Sequence changes in a minibinder against a bacterial DUF3090 family protein

The target was a bacterial DUF3090 family protein: MLSTAGEYFVRELGPAEQFRMDAVGPSGERVFFLFVETGGERHWFIAEKQQVAALAELGEHMLAGAEVEFDEDAVLHIQGRLAEPAELGEATFRVGDLRLGLRENEMVSVILESIDDDDESANFIIAPEQLQAASIHAMKIVAAGRPLCPRCAEAINPGEYHQCPEVDPNLN

The starting minibinder had this sequence: MKLEEFLKEDPPAKAPYPNGPIAIYLRKKDGVIEALARVATEEEREKAKKELEENIDKIKDEKVKKIMEEFLEKL

Predicted starting complex, target first:
């Protein structure tokens, strides 16, 4: 039995240079994730769409409810950078529980716990502007998700015609 | 920290997340507003909603209360 050796799986990453909640991949097969860059090292964590949505909404509500004052120009600058793709490597782990801690100095602790390994976790610190920008971006990414066609697994825009590739194109 | 450890010292306010199978746990301790999001069943979410509605006025921290009120508005 492992004793406190599980503490070797705790990644204390420190202050983030970049934080994002995002998705990659083709319509209907998107993989949602959290990404952090600390000390020049990049880490990404696979999550479910609803986990990303919940964390983003929680982040905005916490900042608003706590009446955090942040630099709006900094938020806009960060949002602009989040539009650029991130280069991903091998995922660090798949996320189970997600935690935020908003401190009185308005810095935010983020703690991610692995769904597959009780002893594996990562934590890092972000500025309120990073949380706000990442949350706004994530809500746009989540809203861009569309229902999948049950025949071809392609995303369907509500109220728009969907031409299913499984239908014989010679009949159309 | 696991949810079980999170709950031991200072029971948090609990709310269902309106747009997915998730429950939110929120508290203020030692000057930190702490939140945890965990996947939850529909039974757990219904229980959380009922408990929040019954106890919202008892939440002592005004910032925690405001956050939970916003979740209730969306349910």
């Amino acid at each position: 039995m492992l004793s406190t050796a599980g503490e070797y799986f705790v990644r204390e990453l420190g202050p983030a240079e970049q934080f994002r909640m995002d998705a990659v991949g083709p319509s209907g097969e998107r993989v949602f994730f959290l990404f952090v860059e600390t000390g020049g090292e990049r880490h990404w964590f696979i999550a479910e769409k609803q986990q990303v949505a919940a964390l983003a909404e929680l982040g905005e509500h916490m900042l608003a409810g706590a009446e955090v004052e942040f630099d709006e120009d900094a938020v806009l600058h960060i949002q602009g950078r989040l539009a650029e793709p991130a280069e991903l490597g091998e995922a660090t782990f798949r996320v189970g529980d997600l935690r935020l801690g908003l401190r009185e100095n308005e810095m935010v602790s983020v703690i991610l716990e692995s769904i597959d390994d009780d002893d594996e976790s990562a934590n890092f610190i972000i500025a309120p502007e990073q949380l706000q920008a990442a949350s706004i971006h994530a809500m746009k990414i989540v809203a861009a998700g569309r229902p999948l066609c049950p025949r071809c697994a392609e995303a369907i825009n509500p109220g728009e015609y969907h031409q299913c590739p499984e239908v014989d194109p010679n009949l159309n | 920290m696991k949810l079980e450890e999170f709950l031991k010292e200072d029971p948090p306010a609990k709310a269902p997340y309106p747009n997915g199978p998730i429950a939110i746990y929120l508290r203020k301790k030692d000057g930190v507003i702490e939140a945890l999001a965990r996947v939850a069943t529909e039974e757990e979410r219904e229980k959380a909603k009922k408990e929040l509605e019954e106890n919202i006025d008892k939440i002592k921290d005004e910032k925690v209360k405001k956050i939970m009120e916003e979740f209730l508005e969306k349910l």

Every structure and binding outcome described here was computed, and none was measured in an experiment.

1. With A37N, the binder was predicted to bind far less avidly than the starting design, which remained the parent sequence. Ala37, on the binder's third strand, had made a backbone hydrogen bond with target Leu98. Asparagine could in principle make the same bond, but the variant could not be placed reliably on the target, so the cause was unclear.

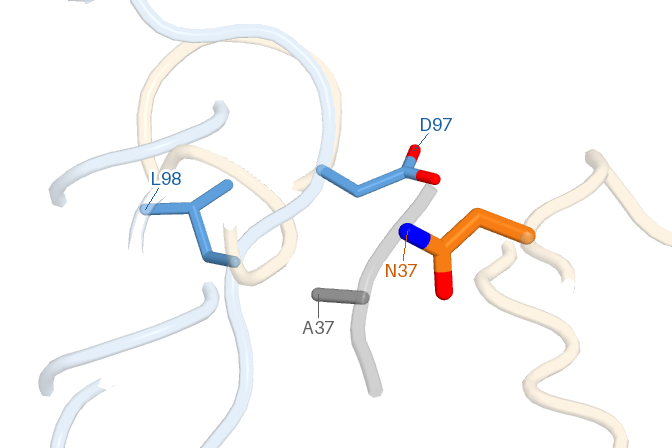
A37N overlaid on the parent's pose near target Asp97 and Leu98, with the old side chain in gray, the new one in orange and target residues in blue. Dashes in these pictures mark polar contacts in a single prediction; the description keeps to bonds found in a majority of the models.

2. In terms of predicted binding, F71S was a large step backward from the parent sequence. Phe71, on the binder's third helix, had rested against Leu58 and His61 on a target helix. With serine, no convincing complex emerged, probably because such a small, polar side chain could not replace the ring's broad nonpolar surface.

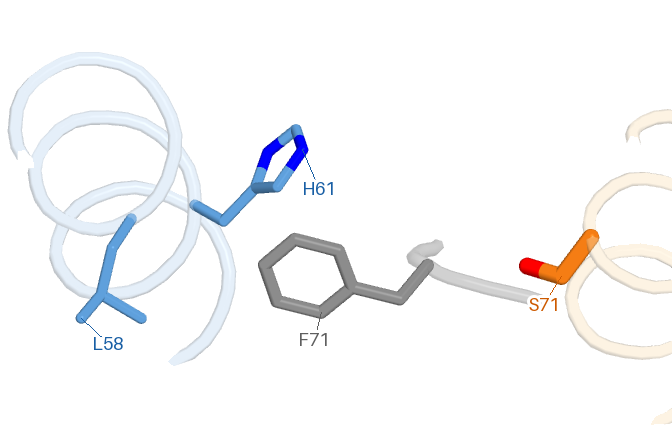
F71S overlaid on the parent's pose, with target Leu58 and His61.

3. The binder bearing A37I was expected to engage the target less tightly than the parent sequence did. Isoleucine kept the backbone bond to target Leu98 and added packing against Ala54, Leu55, Leu58 and Leu98. However, the binder shifted, and its Met1 and Lys2 lost contacts with target Glu113 and Asp118, respectively. Accommodating the branched side chain may have cost more than the packing repaid.

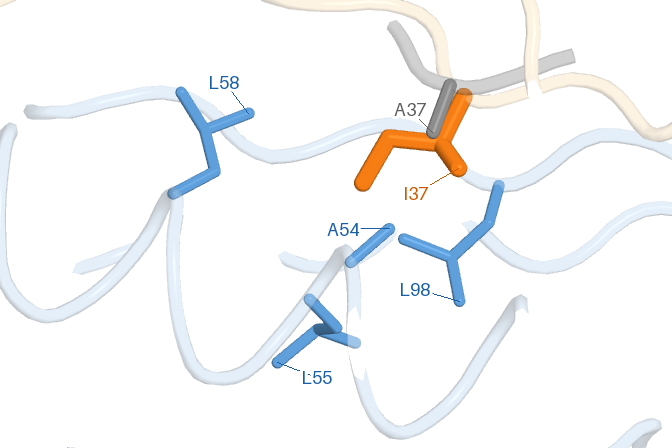
A37I among target Ala54, Leu55, Leu58 and Leu98.

4. The computed affinity conferred by R38K roughly equalled that of the parent sequence, and the change was not kept. On the binder's third strand, lysine lay against target Asp97 and formed a salt bridge with it, as arginine had. Either positive side chain seemed adequate.

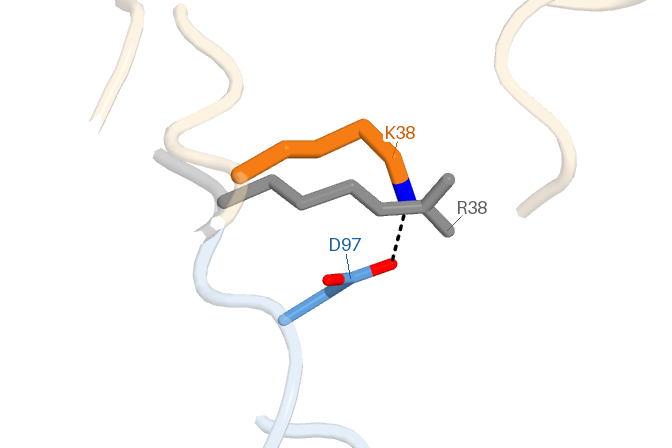
R38K beside target Asp97.

5. With R38L in place, the target was predicted to be held more weakly. Leucine still touched target Asp97 but could not pair with its charge, and the salt bridge from binder Lys74 to target Glu57 also disappeared. Together with the lysine result, this suggested that positive charge was what counted at position 38.

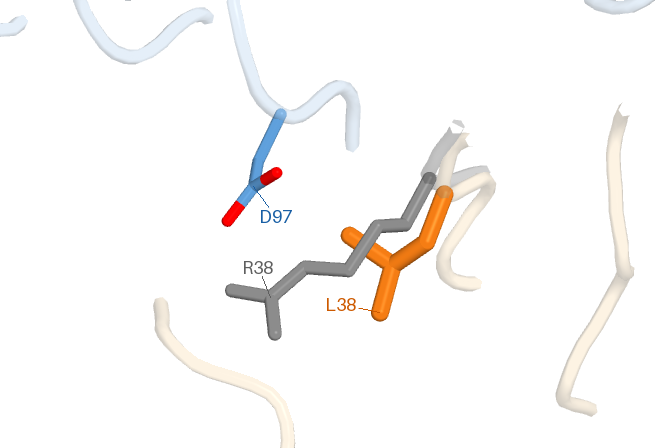
R38L beside target Asp97.

6. With E34Q, the modelled binder bound far less avidly. Glu34, on its third strand, had only grazed target Leu100 and Gly101, and glutamine made similarly faint contact with these and with Arg99 and Ile111. The binder nevertheless moved, gaining contacts with target Gln51, Asp97 and Ile115 while losing some at its own N terminus. The local contacts did not explain so large a loss.

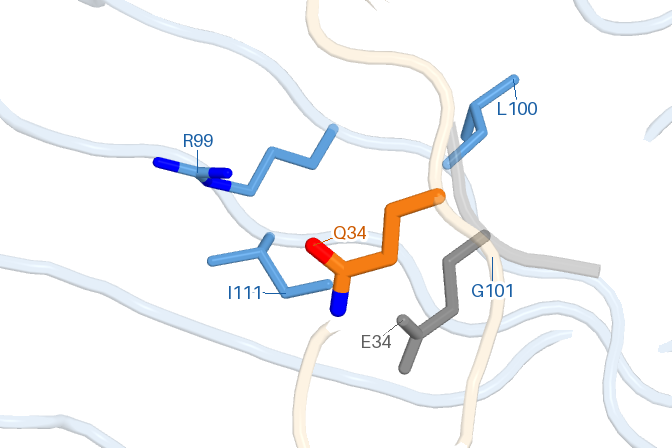
E34Q with target Arg99, Leu100, Gly101 and Ile111.

7. For predicted binding, E34I was a major setback relative to the parent sequence, leaving no dependable placement of the binder. Both a polar and a nonpolar neutral replacement had now fared badly. The charge of Glu34 may have mattered, perhaps through longer-range attraction to target Arg99, although no such salt bridge was seen.

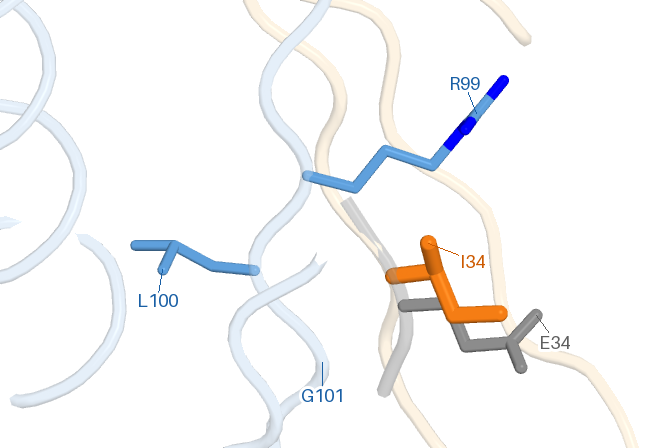
E34I with target Arg99, Leu100 and Gly101.

8. The binder carrying F71Q was computed to engage the target much less tightly than the parent sequence did, and its position was uncertain. Glutamine is longer than serine, but extra reach apparently could not substitute for a hydrophobic ring against target Leu58 and His61.

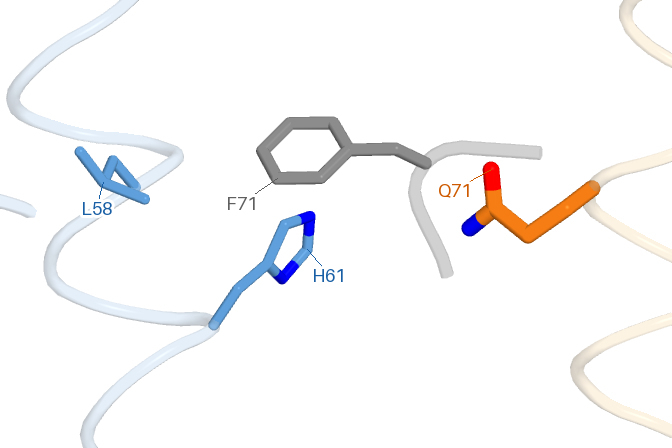
F71Q superposed on the parent's pose, with target Leu58 and His61.

9. The predicted affinity conferred by K2L exceeded that of the parent sequence, and this variant became the new parent. Lys2, in the binder's first helix, had formed a salt bridge with target Glu113 and a hydrogen bond to the backbone of Asp118. Leucine gave up both and merely brushed target Tyr8 and Arg99, while binder Leu36 gained packing against target Asp97. The lysine's contacts were apparently dispensable, but the new ones did not clearly account for the gain.

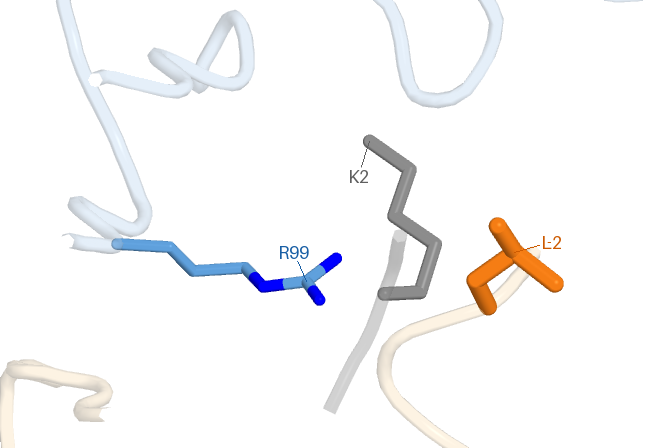
K2L near target Arg99, with the previous binder overlaid on the new pose.

10. Once E70L was added, the target was expected to be held more tightly, and the change was carried forward with K2L. Glu70, on the binder's third helix, had hydrogen-bonded to target His61 in the starting design but scarcely reached it in the current parent. Leucine settled against both His61 and Ala64, and binder Ile33 gained packing with target Leu102. A nonpolar side chain probably suited this face of the target helix better.

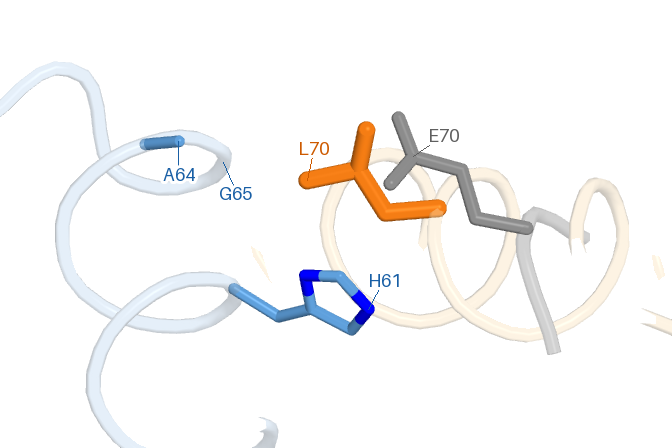
E70L with target His61, Ala64 and Gly65.

11. With G20H, the binder was predicted to bind less avidly than the new parent sequence. Both glycine and histidine at this loop position only skimmed target Gln50, but the neighbouring binder Pro21 lost its packing against that residue. The loop may have needed a backbone shape that glycine adopts more easily.

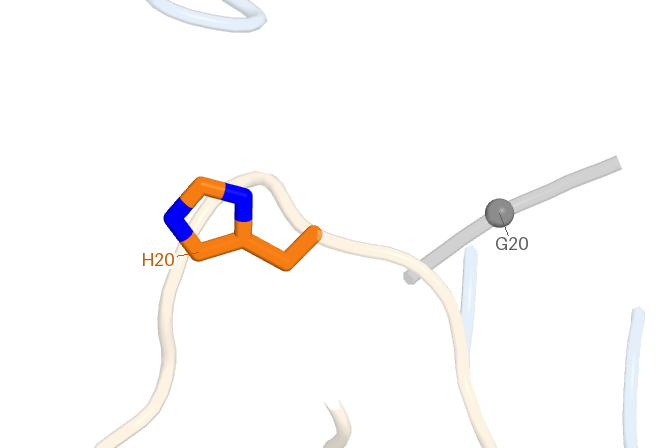
G20H with the parent overlaid on the new pose and no target residue near enough to draw.

12. In terms of modelled binding, L2K was a step backward from the parent sequence. The change restored the original lysine while retaining Leu70, but this time the lysine found no lasting partner on the target. The binder shifted, and its Tyr17 lost packing against target Ala53, Ala54 and Glu57. Leucine was thus preferred in both backgrounds, possibly through an indirect effect on how the binder sat.

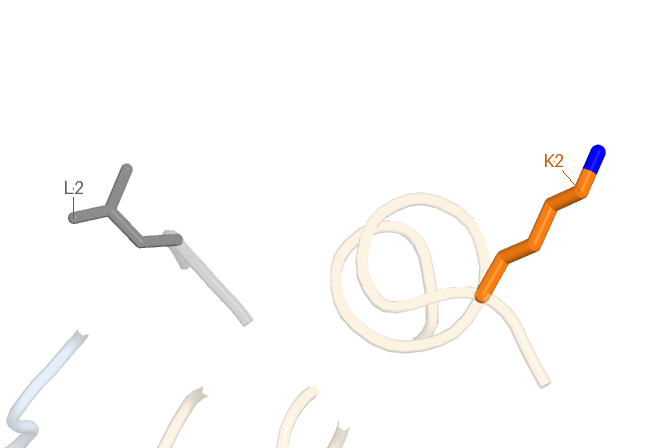
L2K with the parent superposed on the new pose and no target residue close enough to show.

13. The binder bearing I67L was predicted to engage the target far less tightly than the parent sequence did. Ile67, on its third helix, had contacted target His61, Met62 and Gly65, whereas leucine no longer reached Gly65. Binder Ile33, Lys66 and Leu70 also lost packing with target Leu102, Gly65 and Ala64, respectively. Since the two side chains match in size, the position of the branch probably mattered to the surrounding fit.

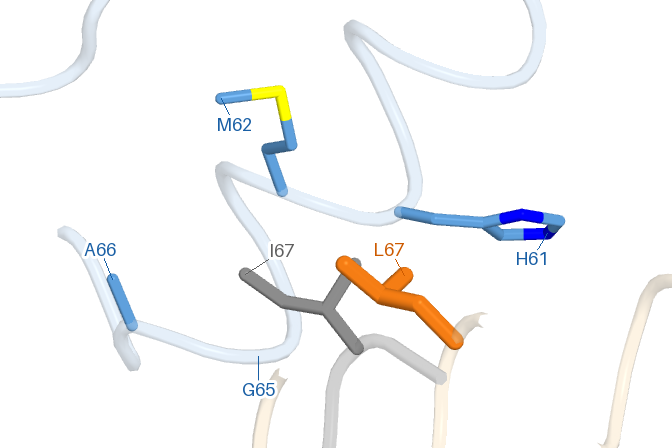
I67L with target His61, Met62, Gly65 and Ala66.

14. The expected affinity with A37E was about equal to that of the parent sequence, so alanine stayed. Glutamate preserved the backbone bond with target Leu98, lay against Gln51, Ala54, Leu55 and Leu98, and hydrogen-bonded to the Leu55 backbone. The cost of partly burying a charge may have offset these additions. Neither size nor polarity alone could explain the results at this position, although asparagine and isoleucine had been tried in an earlier parent.

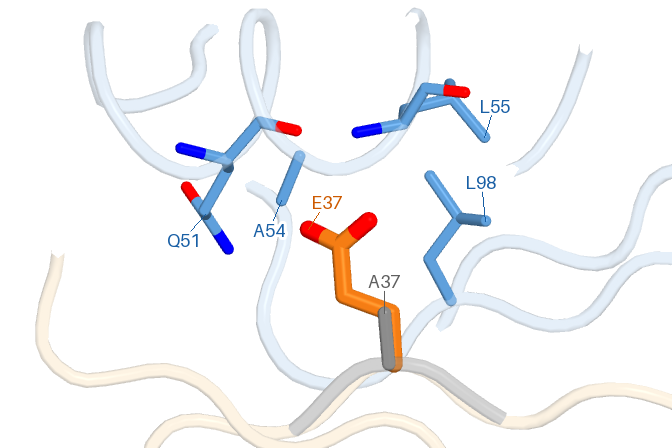
A37E among target Gln51, Ala54, Leu55 and Leu98.

15. With L70R introduced, the computed hold on the target was far weaker, and no trustworthy arrangement of the complex was found. Binder Leu70 had covered target His61 and Ala64. Leucine had now outperformed side chains of both charges, supporting the inference that this patch preferred nonpolar contact.

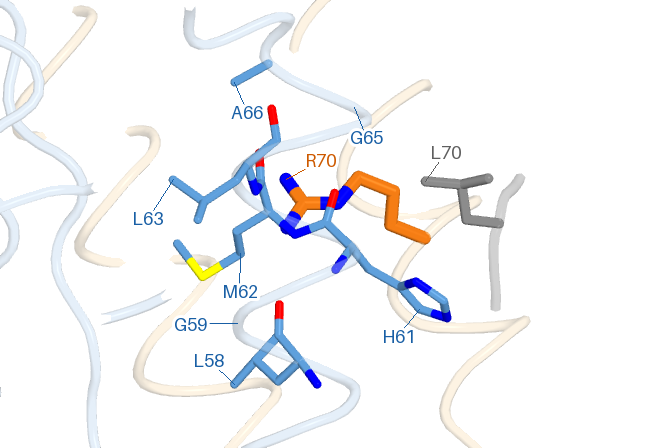
L70R overlaid on the parent's pose, with target residues including Leu58, His61, Met62 and Gly65.

16. With F71E, the binder was expected to bind much less avidly and could not be positioned with any certainty. In the parent sequence, Phe71 lay against target Glu57, Leu58 and His61. Glutamate presumably sacrificed the ring's packing, as serine and glutamine had, and may also have been repelled by Glu57.

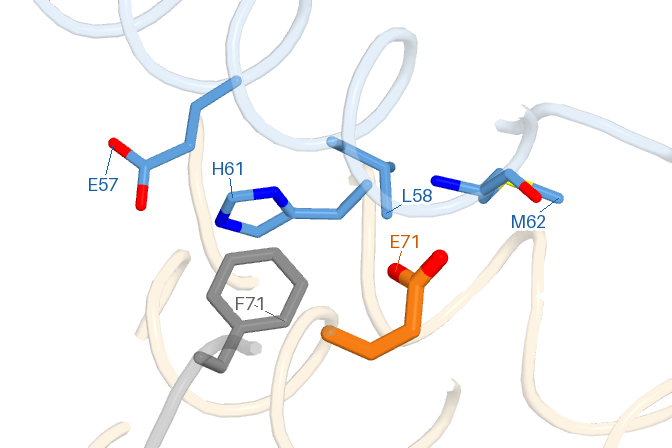
F71E overlaid on the parent's pose, with target Glu57, Leu58, His61 and Met62.

17. In predicted binding, I24M fell far behind the parent sequence. Ile24, on the binder's second strand, had leaned against target Leu58, while methionine yielded no reliable complex to inspect. Hydrophobicity alone seemed insufficient, perhaps because the stiffer, β-branched isoleucine better supported the strand and its packing.

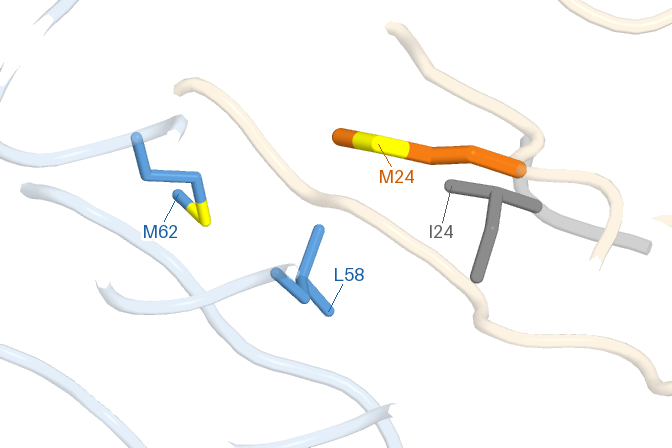
I24M near target Leu58 and Met62.

The best design overall carried K2L+E70L and was predicted to bind far better than the starting design, with a confidently modelled interface. Its sequence was: MLLEEFLKEDPPAKAPYPNGPIAIYLRKKDGVIEALARVATEEEREKAKKELEENIDKIKDEKVKKIMELFLEKL

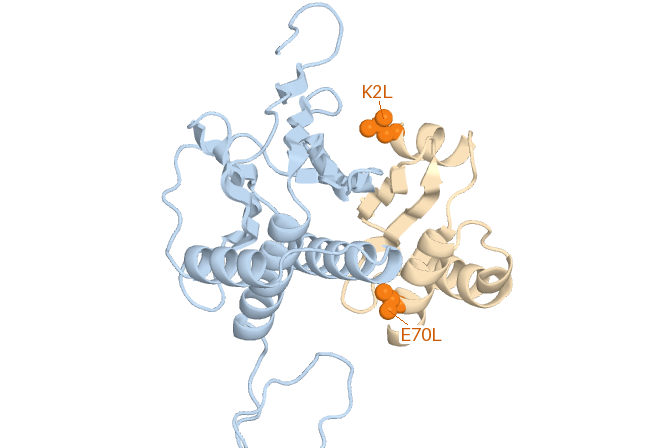
The final complex, with the target in pale blue, the binder in pale orange and the side chains changed by K2L+E70L as orange spheres.

Taken together, the predictions favored a binder that paired with a target strand and covered the adjacent helix with nonpolar side chains. Binder Ile33, Ala35 and Ala37 made backbone hydrogen bonds with target Leu102, Leu100 and Leu98, and a positive residue at 38, arginine or lysine, met target Asp97. The helical surface from target Leu58 to Gly65 was best served by isoleucines at binder positions 24 and 67, leucine at 70 and phenylalanine at 71. Binder Tyr17, Pro21 and Ile22 covered the stretch from target Gln50 to Glu57, though they were never varied.

The predictions also favored binder Leu2, Gly20 and Glu34 despite their scant contact with the target. They argued against polar replacements at 71, charge at 70, loss of charge at 34 or 38, and even the conservative hydrophobic swaps tried at 24 and 67. At 37, none of the larger side chains improved on alanine, even when they added contacts.